Client: The target is the Rap1a immunity protein domain-containing protein from Rhizobiaceae, possibly a single domain of it: MRAGIANEILRAACAATVALPLVSEAALAERADISNHAMLGKMDPDERYPFIAGIIEGIAYHRYKAGGKDSQAMNCVYDWFYDDAKAVDQIYESFAEFPDYPPASVIDALVSRKCGKQ

The starting nanobody, numbered sequentially along its chain, is: QVQLVESGGGLVQPGGSLRLSCAASGFTFSSYEMNWYRQVPGQGLEWVTSITPRGVLFYADSVKGRFTVSRDNPKSTVSLQMNSLKPEDTGVYYCMALNRRRTTDYHWGQGTQVTVSS

Modelled complex:
């Protein structure tokens, strides 16, 4: 009988978290549909490749830093994404296969297959 | 020379159907993402749908379930089947070819008018 009041309090706390002016990308993604089909469907076609390339750059740089300035780990990602003509199609086909997963998780799985795990 | 030529536009009553076609020449059609846009009176240019070289589909929320995009790579054509048409679907429909890896490499058609009116 009191679920409505508790829900309003909980919703207010969640709304305050979402409404924070410095909400991180991760926090915003947790409260929005971060599935790849939803995110890519909100973009104009010419924005999708730069978005994907941004994820690739983040993954590559993370591998560099996490490996103690491991340039080979970073360059494997760059060599696959930028130089393999099939990489973009592989990414899109993986999005279609796993439409409810976030883009970064799908891309990171492909990078791990091509370049090994961190 | 690159050409994209749309056809199949016209006047149709609400609830009716139209099938648009876009014939491409002068570039390697099978390697480009194909897109439909529309210019709706009183609104800007609106993305409608995309189809990747290998058939991954994206739709704007306003047309999901009513519109179906398809491509025939051997014939260098992309088609848009529009069902359950509404007055708000009225506009000039353009096909657009996009090189996903080089998003400054794109080509537009001249457009075909679709009018949904009683």
């Amino acid at each position: 009988m009191r679920a409505g009041i508790a829900n309003e309090i909980l919703r207010a706390a969640c709304a305050a978290t979402v409404a924070l002016p410095l909400v991180s990308e991760a926090a915003l993604a947790e409260r929005a549909d971060i599935s790849n089909h939803a995110m890519l469907g909100k973009m104009d076609p010419d924005e999708r490749y730069p978005f994907i390339a941004g994820i690739i750059e983040g993954i590559a740089y993370h591998r560099y830093k996490a490996g103690g300035k491991d340039s080979q780990a970073m360059n494997c990602v760059y060599d696959w994404f930028y130089d393999d003509a099939k990489a973009v199609d592989q990414i899109y086909e993986s999005f279609a296969e796993f439409p409810d997963y976030p883009p970064a998780s799908v891309i990171d799985a492909l990078v791990s297959r091509k370049c090994g795990k961190q | 020379q690159v050409q994209l030529v749309e056809s199949g536009g016209g006047l149709v009553q609400p609830g009716g159907s139209l099938r648009l076609s876009c014939a491409a020449s002068g570039f390697t059609f099978s390697s480009y993402e194909m897109n439909w846009y529309r210019q709706v009176p009183g609104q800007g240019l609106e993305w409608v749908t995309s189809i990747t070289p290998r058939g991954v589909l994206f739709y704007a929320d306003s047309v999901k379930g009513r519109f179906t995009v398809s491509r025939d790579n051997p014939k260098s054509t992309v088609s848009l089947q529009m069902n359950s048409l509404k007055p708000e679907d009225t506009g000039v429909y353009y096909c657009m070819a996009l090189n996903r890896r080089r998003t400054t490499d794109y080509h537009w058609g001249q457009g075909t008018q679709v009018t949904v009116s009683s």

Consultant: All structures and binding changes here are computed predictions, with nothing measured in a laboratory.

Client: What does L98K do? In the binder's CDR3, L98 rests against target P45 and D46.

Consultant: It is predicted to be severely damaging, and no reliable binding pose emerges. Despite the acidic D46 nearby, a charge probably fits poorly where leucine covers the proline. The starting design remains the template.

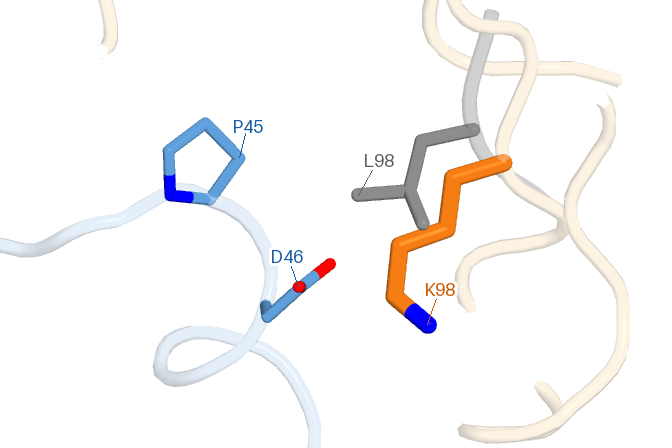
L98K beside target P45 and D46, with the old side chain gray, the new one orange and target residues blue. Throughout, dashed lines are the polar contacts of just the one model drawn; the description keeps to bonds found in a majority of the models.

Client: And R100Q? This CDR3 arginine touches target V88 and forms a salt bridge with D89.

Consultant: That is predicted to be strongly advantageous, and the variant becomes the template. Glutamine gives up both contacts and lies against target Y92. A shorter, neutral side chain may fit well enough to outweigh the lost bridge.

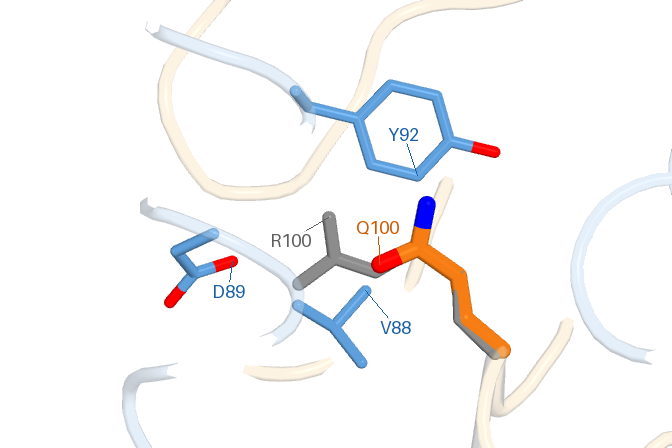
R100Q with target V88, D89 and Y92.

Client: What about L98V, shortening the leucine that meets target P45 and D46?

Consultant: The prediction is heavily damaging, with no dependable pose, so leucine stays. Valine is also hydrophobic, but may be too short to fill the space.

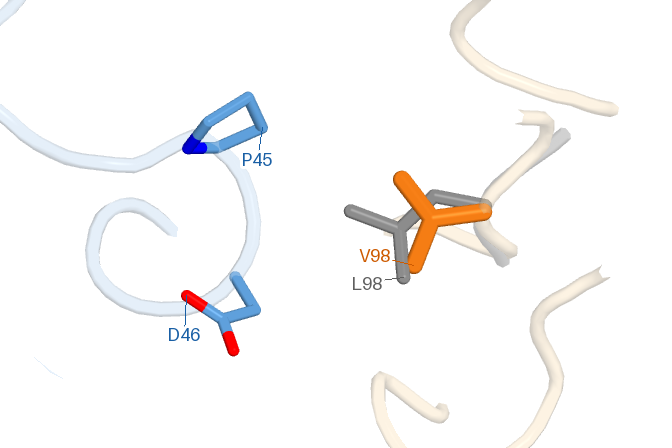
L98V beside target P45 and D46.

Client: How does R101W fare? CDR3's R101 touches target Y49 and V88 and hydrogen-bonds to the backbone of F81 and D84.

Consultant: It is predicted to be very damaging and is dropped. The binder cannot be placed with confidence. A rigid indole probably cannot reproduce arginine's reach and multiple hydrogen bonds.

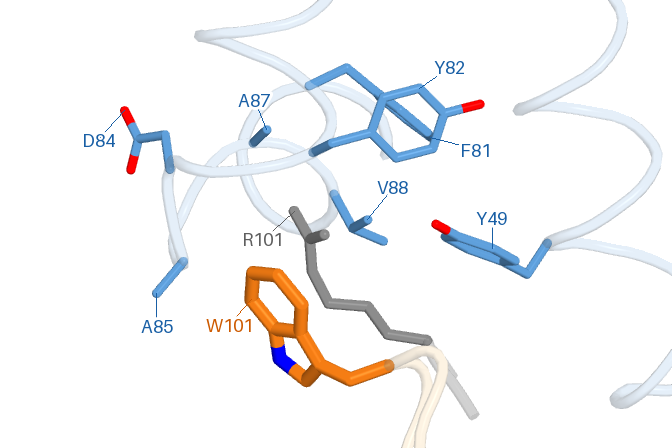
R101W among target Y49, F81, D84 and V88.

Client: In CDR1, E33 forms a salt bridge with target R48. What happens with E33D?

Consultant: It is predicted to be tolerated, without improvement, so the template keeps glutamate. The shorter aspartate loses the bridge and sits near the like charge of target D89. New hydrogen bonds to D89 from binder Q100 and the R54 backbone may compensate.

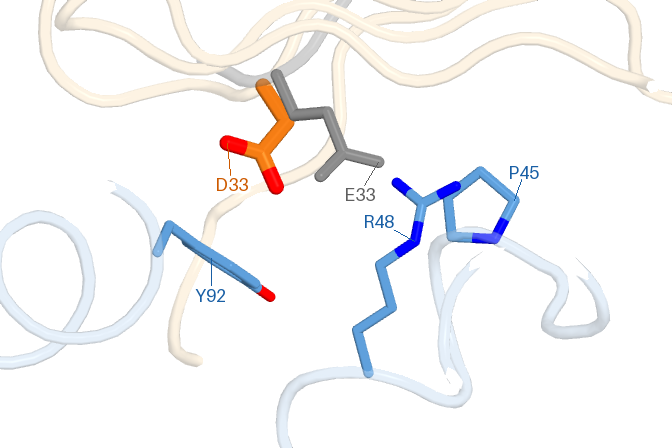
E33D near target P45, R48 and Y92.

Client: What of E33L/L98F, changing both that partner of target R48 and the leucine against target P45 and D46?

Consultant: The pair is predicted to be severely damaging and is set aside. With no credible pose, the cause is uncertain: lost charge pairing, an oversized ring, or both.

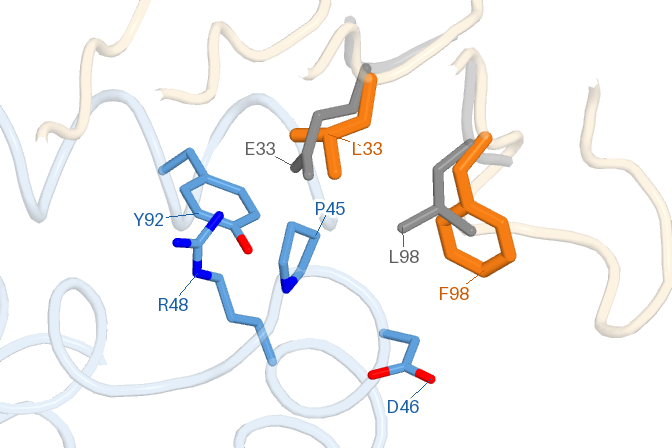
E33L/L98F overlaid on the template's pose, with target P45, D46, R48 and Y92.

Client: And T52M in CDR2, where threonine touches target Y92?

Consultant: This substitution is predicted to be advantageous and enters the template. Methionine keeps the Y92 contact, and its longer, nonpolar chain may cover the ring better. Binder V56 also reaches target E93, while binder F58 loses target R48 and Q100 leaves Y92.

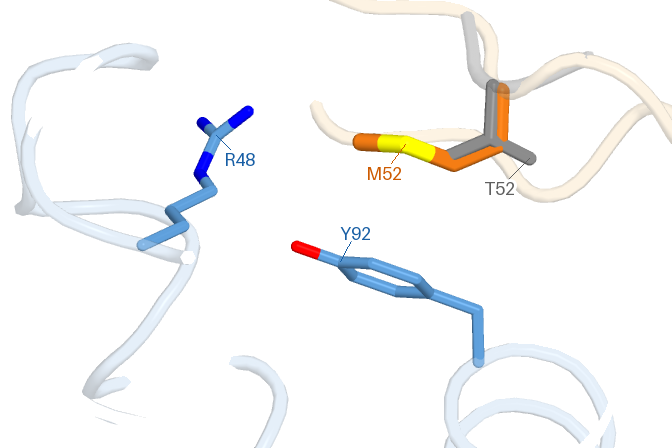
T52M with target R48 and Y92.

Client: What about S50A/L98F? CDR2's S50 hydrogen-bonds to target R48, and L98 now touches only target P45.

Consultant: Together they are predicted to be highly damaging, giving no trustworthy pose, and neither is kept. Both variants containing L98F fare badly, which casts suspicion on the ring, but alanine also removes a hydrogen-bonding hydroxyl.

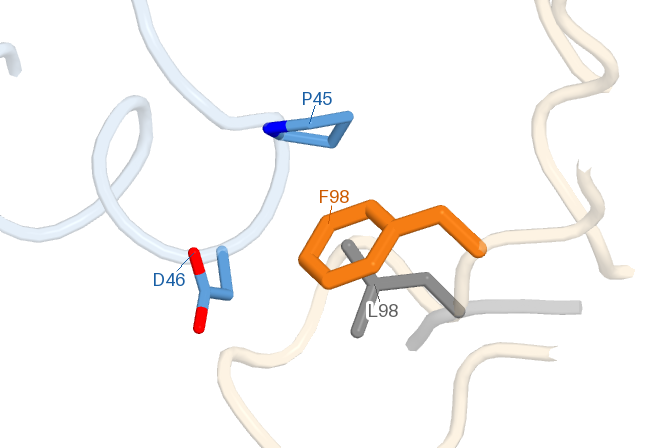
L98F beside target P45 and D46.

Client: How about F58Y/Y106K? CDR2's F58 lies against target H37, L40 and Y92, while CDR3's Y106 has no consistent target contact.

Consultant: The variant is predicted to be advantageous and becomes the template. Y58 keeps those contacts and adds target G41, while K106 forms a salt bridge with target D46. Binder Y37 gains a hydrogen bond to target D44, and M52 meets target R48. Broader packing and charge pairing could both help, so neither substitution gets sole credit.

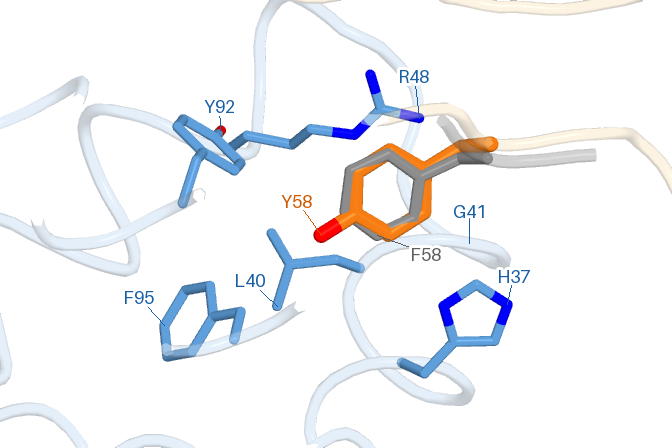
F58Y among target H37, L40, G41 and Y92.

Client: What does Y58T/Y59L do? Y58 spans target H37, L40, G41 and Y92, whereas its neighbor Y59 only grazes G41.

Consultant: It is predicted to be very damaging, leaving the template unchanged. Neither new residue holds a target contact, and binder E33 loses its bridge to target R48. Removing the ring at 58 probably unsettles the surrounding interface.

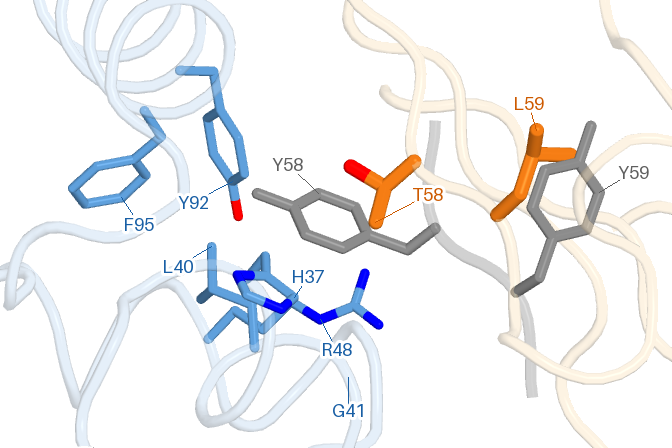
Y58T/Y59L with target H37, L40, G41 and Y92.

Client: And Y58T alone, at that same patch?

Consultant: That too is predicted to be severely damaging, so Y59L is not needed for a large loss. Threonine merely brushes target R48 and seems too small to span the patch. Tyrosine stays.

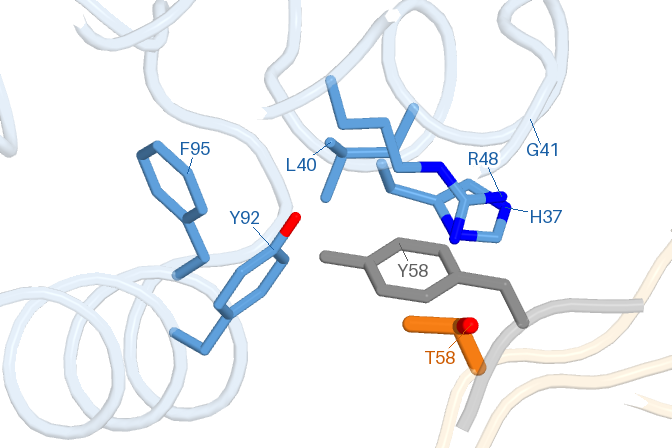
Y58T with target H37, L40, G41, R48 and Y92.

Client: What about L98I, reshaping the side chain against target P45?

Consultant: It is predicted to be tolerated, with no gain, and the template retains leucine. Isoleucine contacts target D46 instead. Set beside valine and lysine, it suggests that this position needs an aliphatic side chain of about leucine's size.

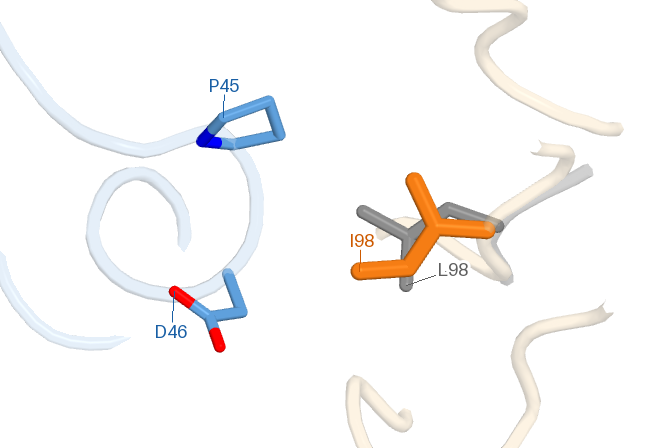
L98I beside target P45 and D46.

Client: How does R101G fare? It removes the side chain that reaches target Y49, V88 and the F81 and D84 backbone.

Consultant: The prediction is damaging, so arginine remains. Glycine scarcely reaches Y49, and the backbone hydrogen bonds disappear. Binder Q100 now meets Y49 and binder R102 pairs with target D83, perhaps softening the loss.

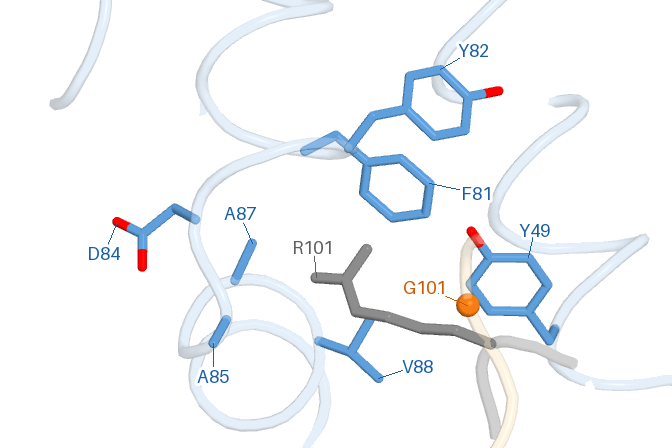
R101G among target Y49, F81, D84 and V88.

Client: And N35R/P53L? CDR1's N35 rests on target P45, and CDR2's P53 just skims target D89.

Consultant: This variant is predicted to be damaging and is not adopted. R35 adds a hydrogen bond to the P45 backbone and a salt bridge with target D46, while L53 engages D89. However, R35 also approaches the positive target R48, and binder Y37 loses target D44 and P45. Repulsion and crowding may outweigh the gains, though the two substitutions cannot be separated.

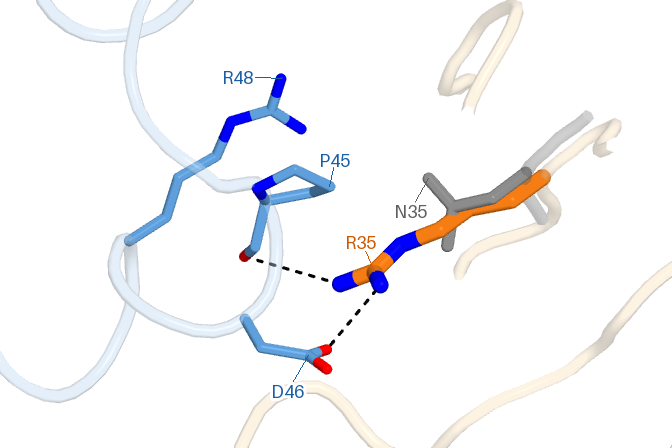
N35R near target P45, D46 and R48.

Client: What happens with R101Y/K106R? R101 holds target Y49, V88, F81 and D84, and K106 pairs with target D46.

Consultant: A strongly damaging effect is predicted, and both are discarded. R106 preserves the bridge. Y101 keeps Y49 and V88 but trades the F81 and D84 backbone bonds for one to target A85. That trade is a plausible cause, though K106R may contribute.

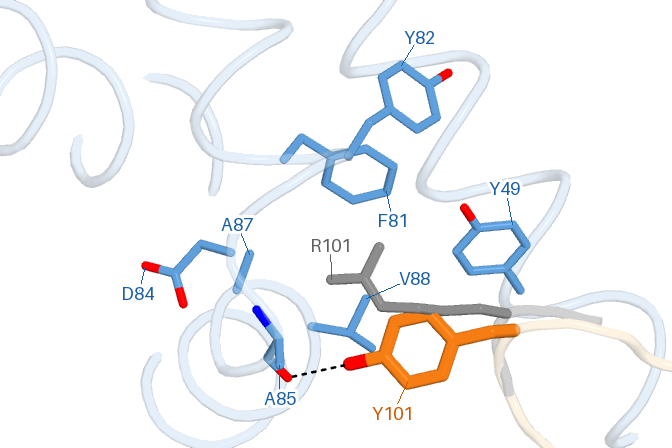
R101Y among target Y49, F81, D84, A85 and V88.

Client: What about R54N/K106H? CDR2's R54 forms salt bridges with target D89 and E93, as K106 does with target D46.

Consultant: It is predicted to be heavily damaging, so the template stands. N54 manages only a hydrogen bond to the D89 backbone, and H106 makes no lasting contact. Losing charge pairing at both acidic sites probably explains this, in unknown proportions.

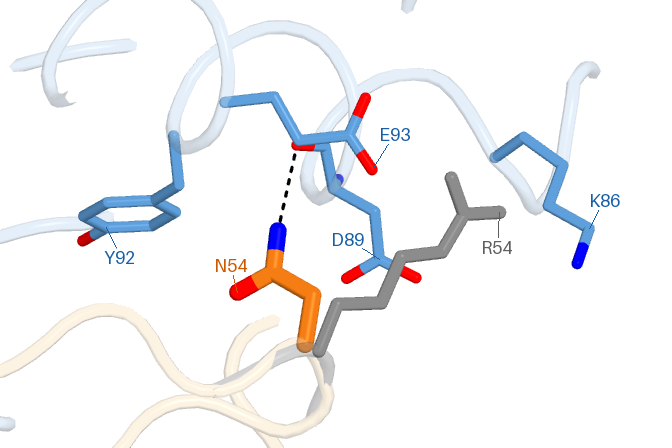
R54N with target K86, D89, Y92 and E93.

Client: And Y58W, enlarging the CDR2 ring that lies across target H37, L40, G41 and Y92?

Consultant: This substitution is predicted to be damaging, and the template keeps tyrosine. Tryptophan still touches L40, G41 and Y92 and hydrogen-bonds to the H37 backbone, but binder W47 loses target G41. The larger ring may crowd its neighbors, though the contacts do not clearly explain the loss.

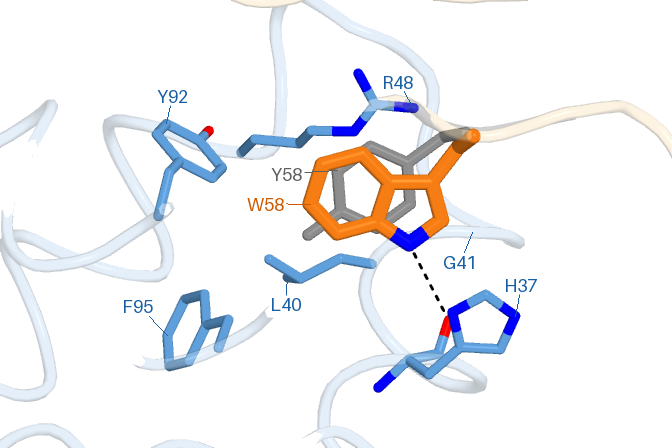
Y58W among target H37, L40, G41 and Y92.

Client: Which design comes out best overall?

Consultant: The one carrying T52M/F58Y/R100Q/Y106K. It is predicted to be far better than the start, with a confidently modelled interface: QVQLVESGGGLVQPGGSLRLSCAASGFTFSSYEMNWYRQVPGQGLEWVTSIMPRGVLYYADSVKGRFTVSRDNPKSTVSLQMNSLKPEDTGVYYCMALNQRRTTDKHWGQGTQVTVSS

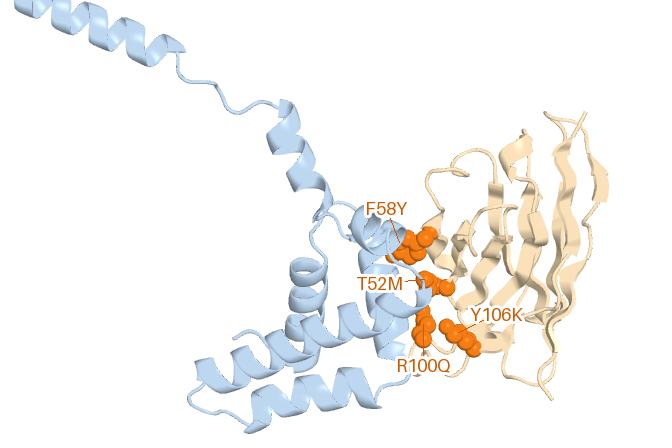
The whole complex, with the target pale blue, the binder pale orange and the T52M/F58Y/R100Q/Y106K side chains as orange spheres.

Client: So what does this target want from a binder?

Consultant: The predictions favor closely fitted packing with well-placed charges. Binder position 98 suits leucine or isoleucine near target P45 and D46, with binder N35 and framework Y37 and W47 also surrounding that proline. Position 58 suits tyrosine or phenylalanine across target H37, L40 and Y92, and methionine at 52 is favored against Y92.

Among the binder's polar residues, the predictions favor arginine at 101 for the target's F81 and D84 backbone, and glutamine over arginine at 100. The best design also sets R54 against target D89 and E93, K106 against target D46, and E33 and S50 against target R48, though support for these comes from paired substitutions, and aspartate is tolerated at 33.

The predictions argue against a short or charged residue at 98, a small one or bulky tryptophan at 58, and glycine or aromatic rings at 101. An extra salt bridge is no guarantee of better predicted binding, particularly when it brings like charges together or displaces neighboring contacts.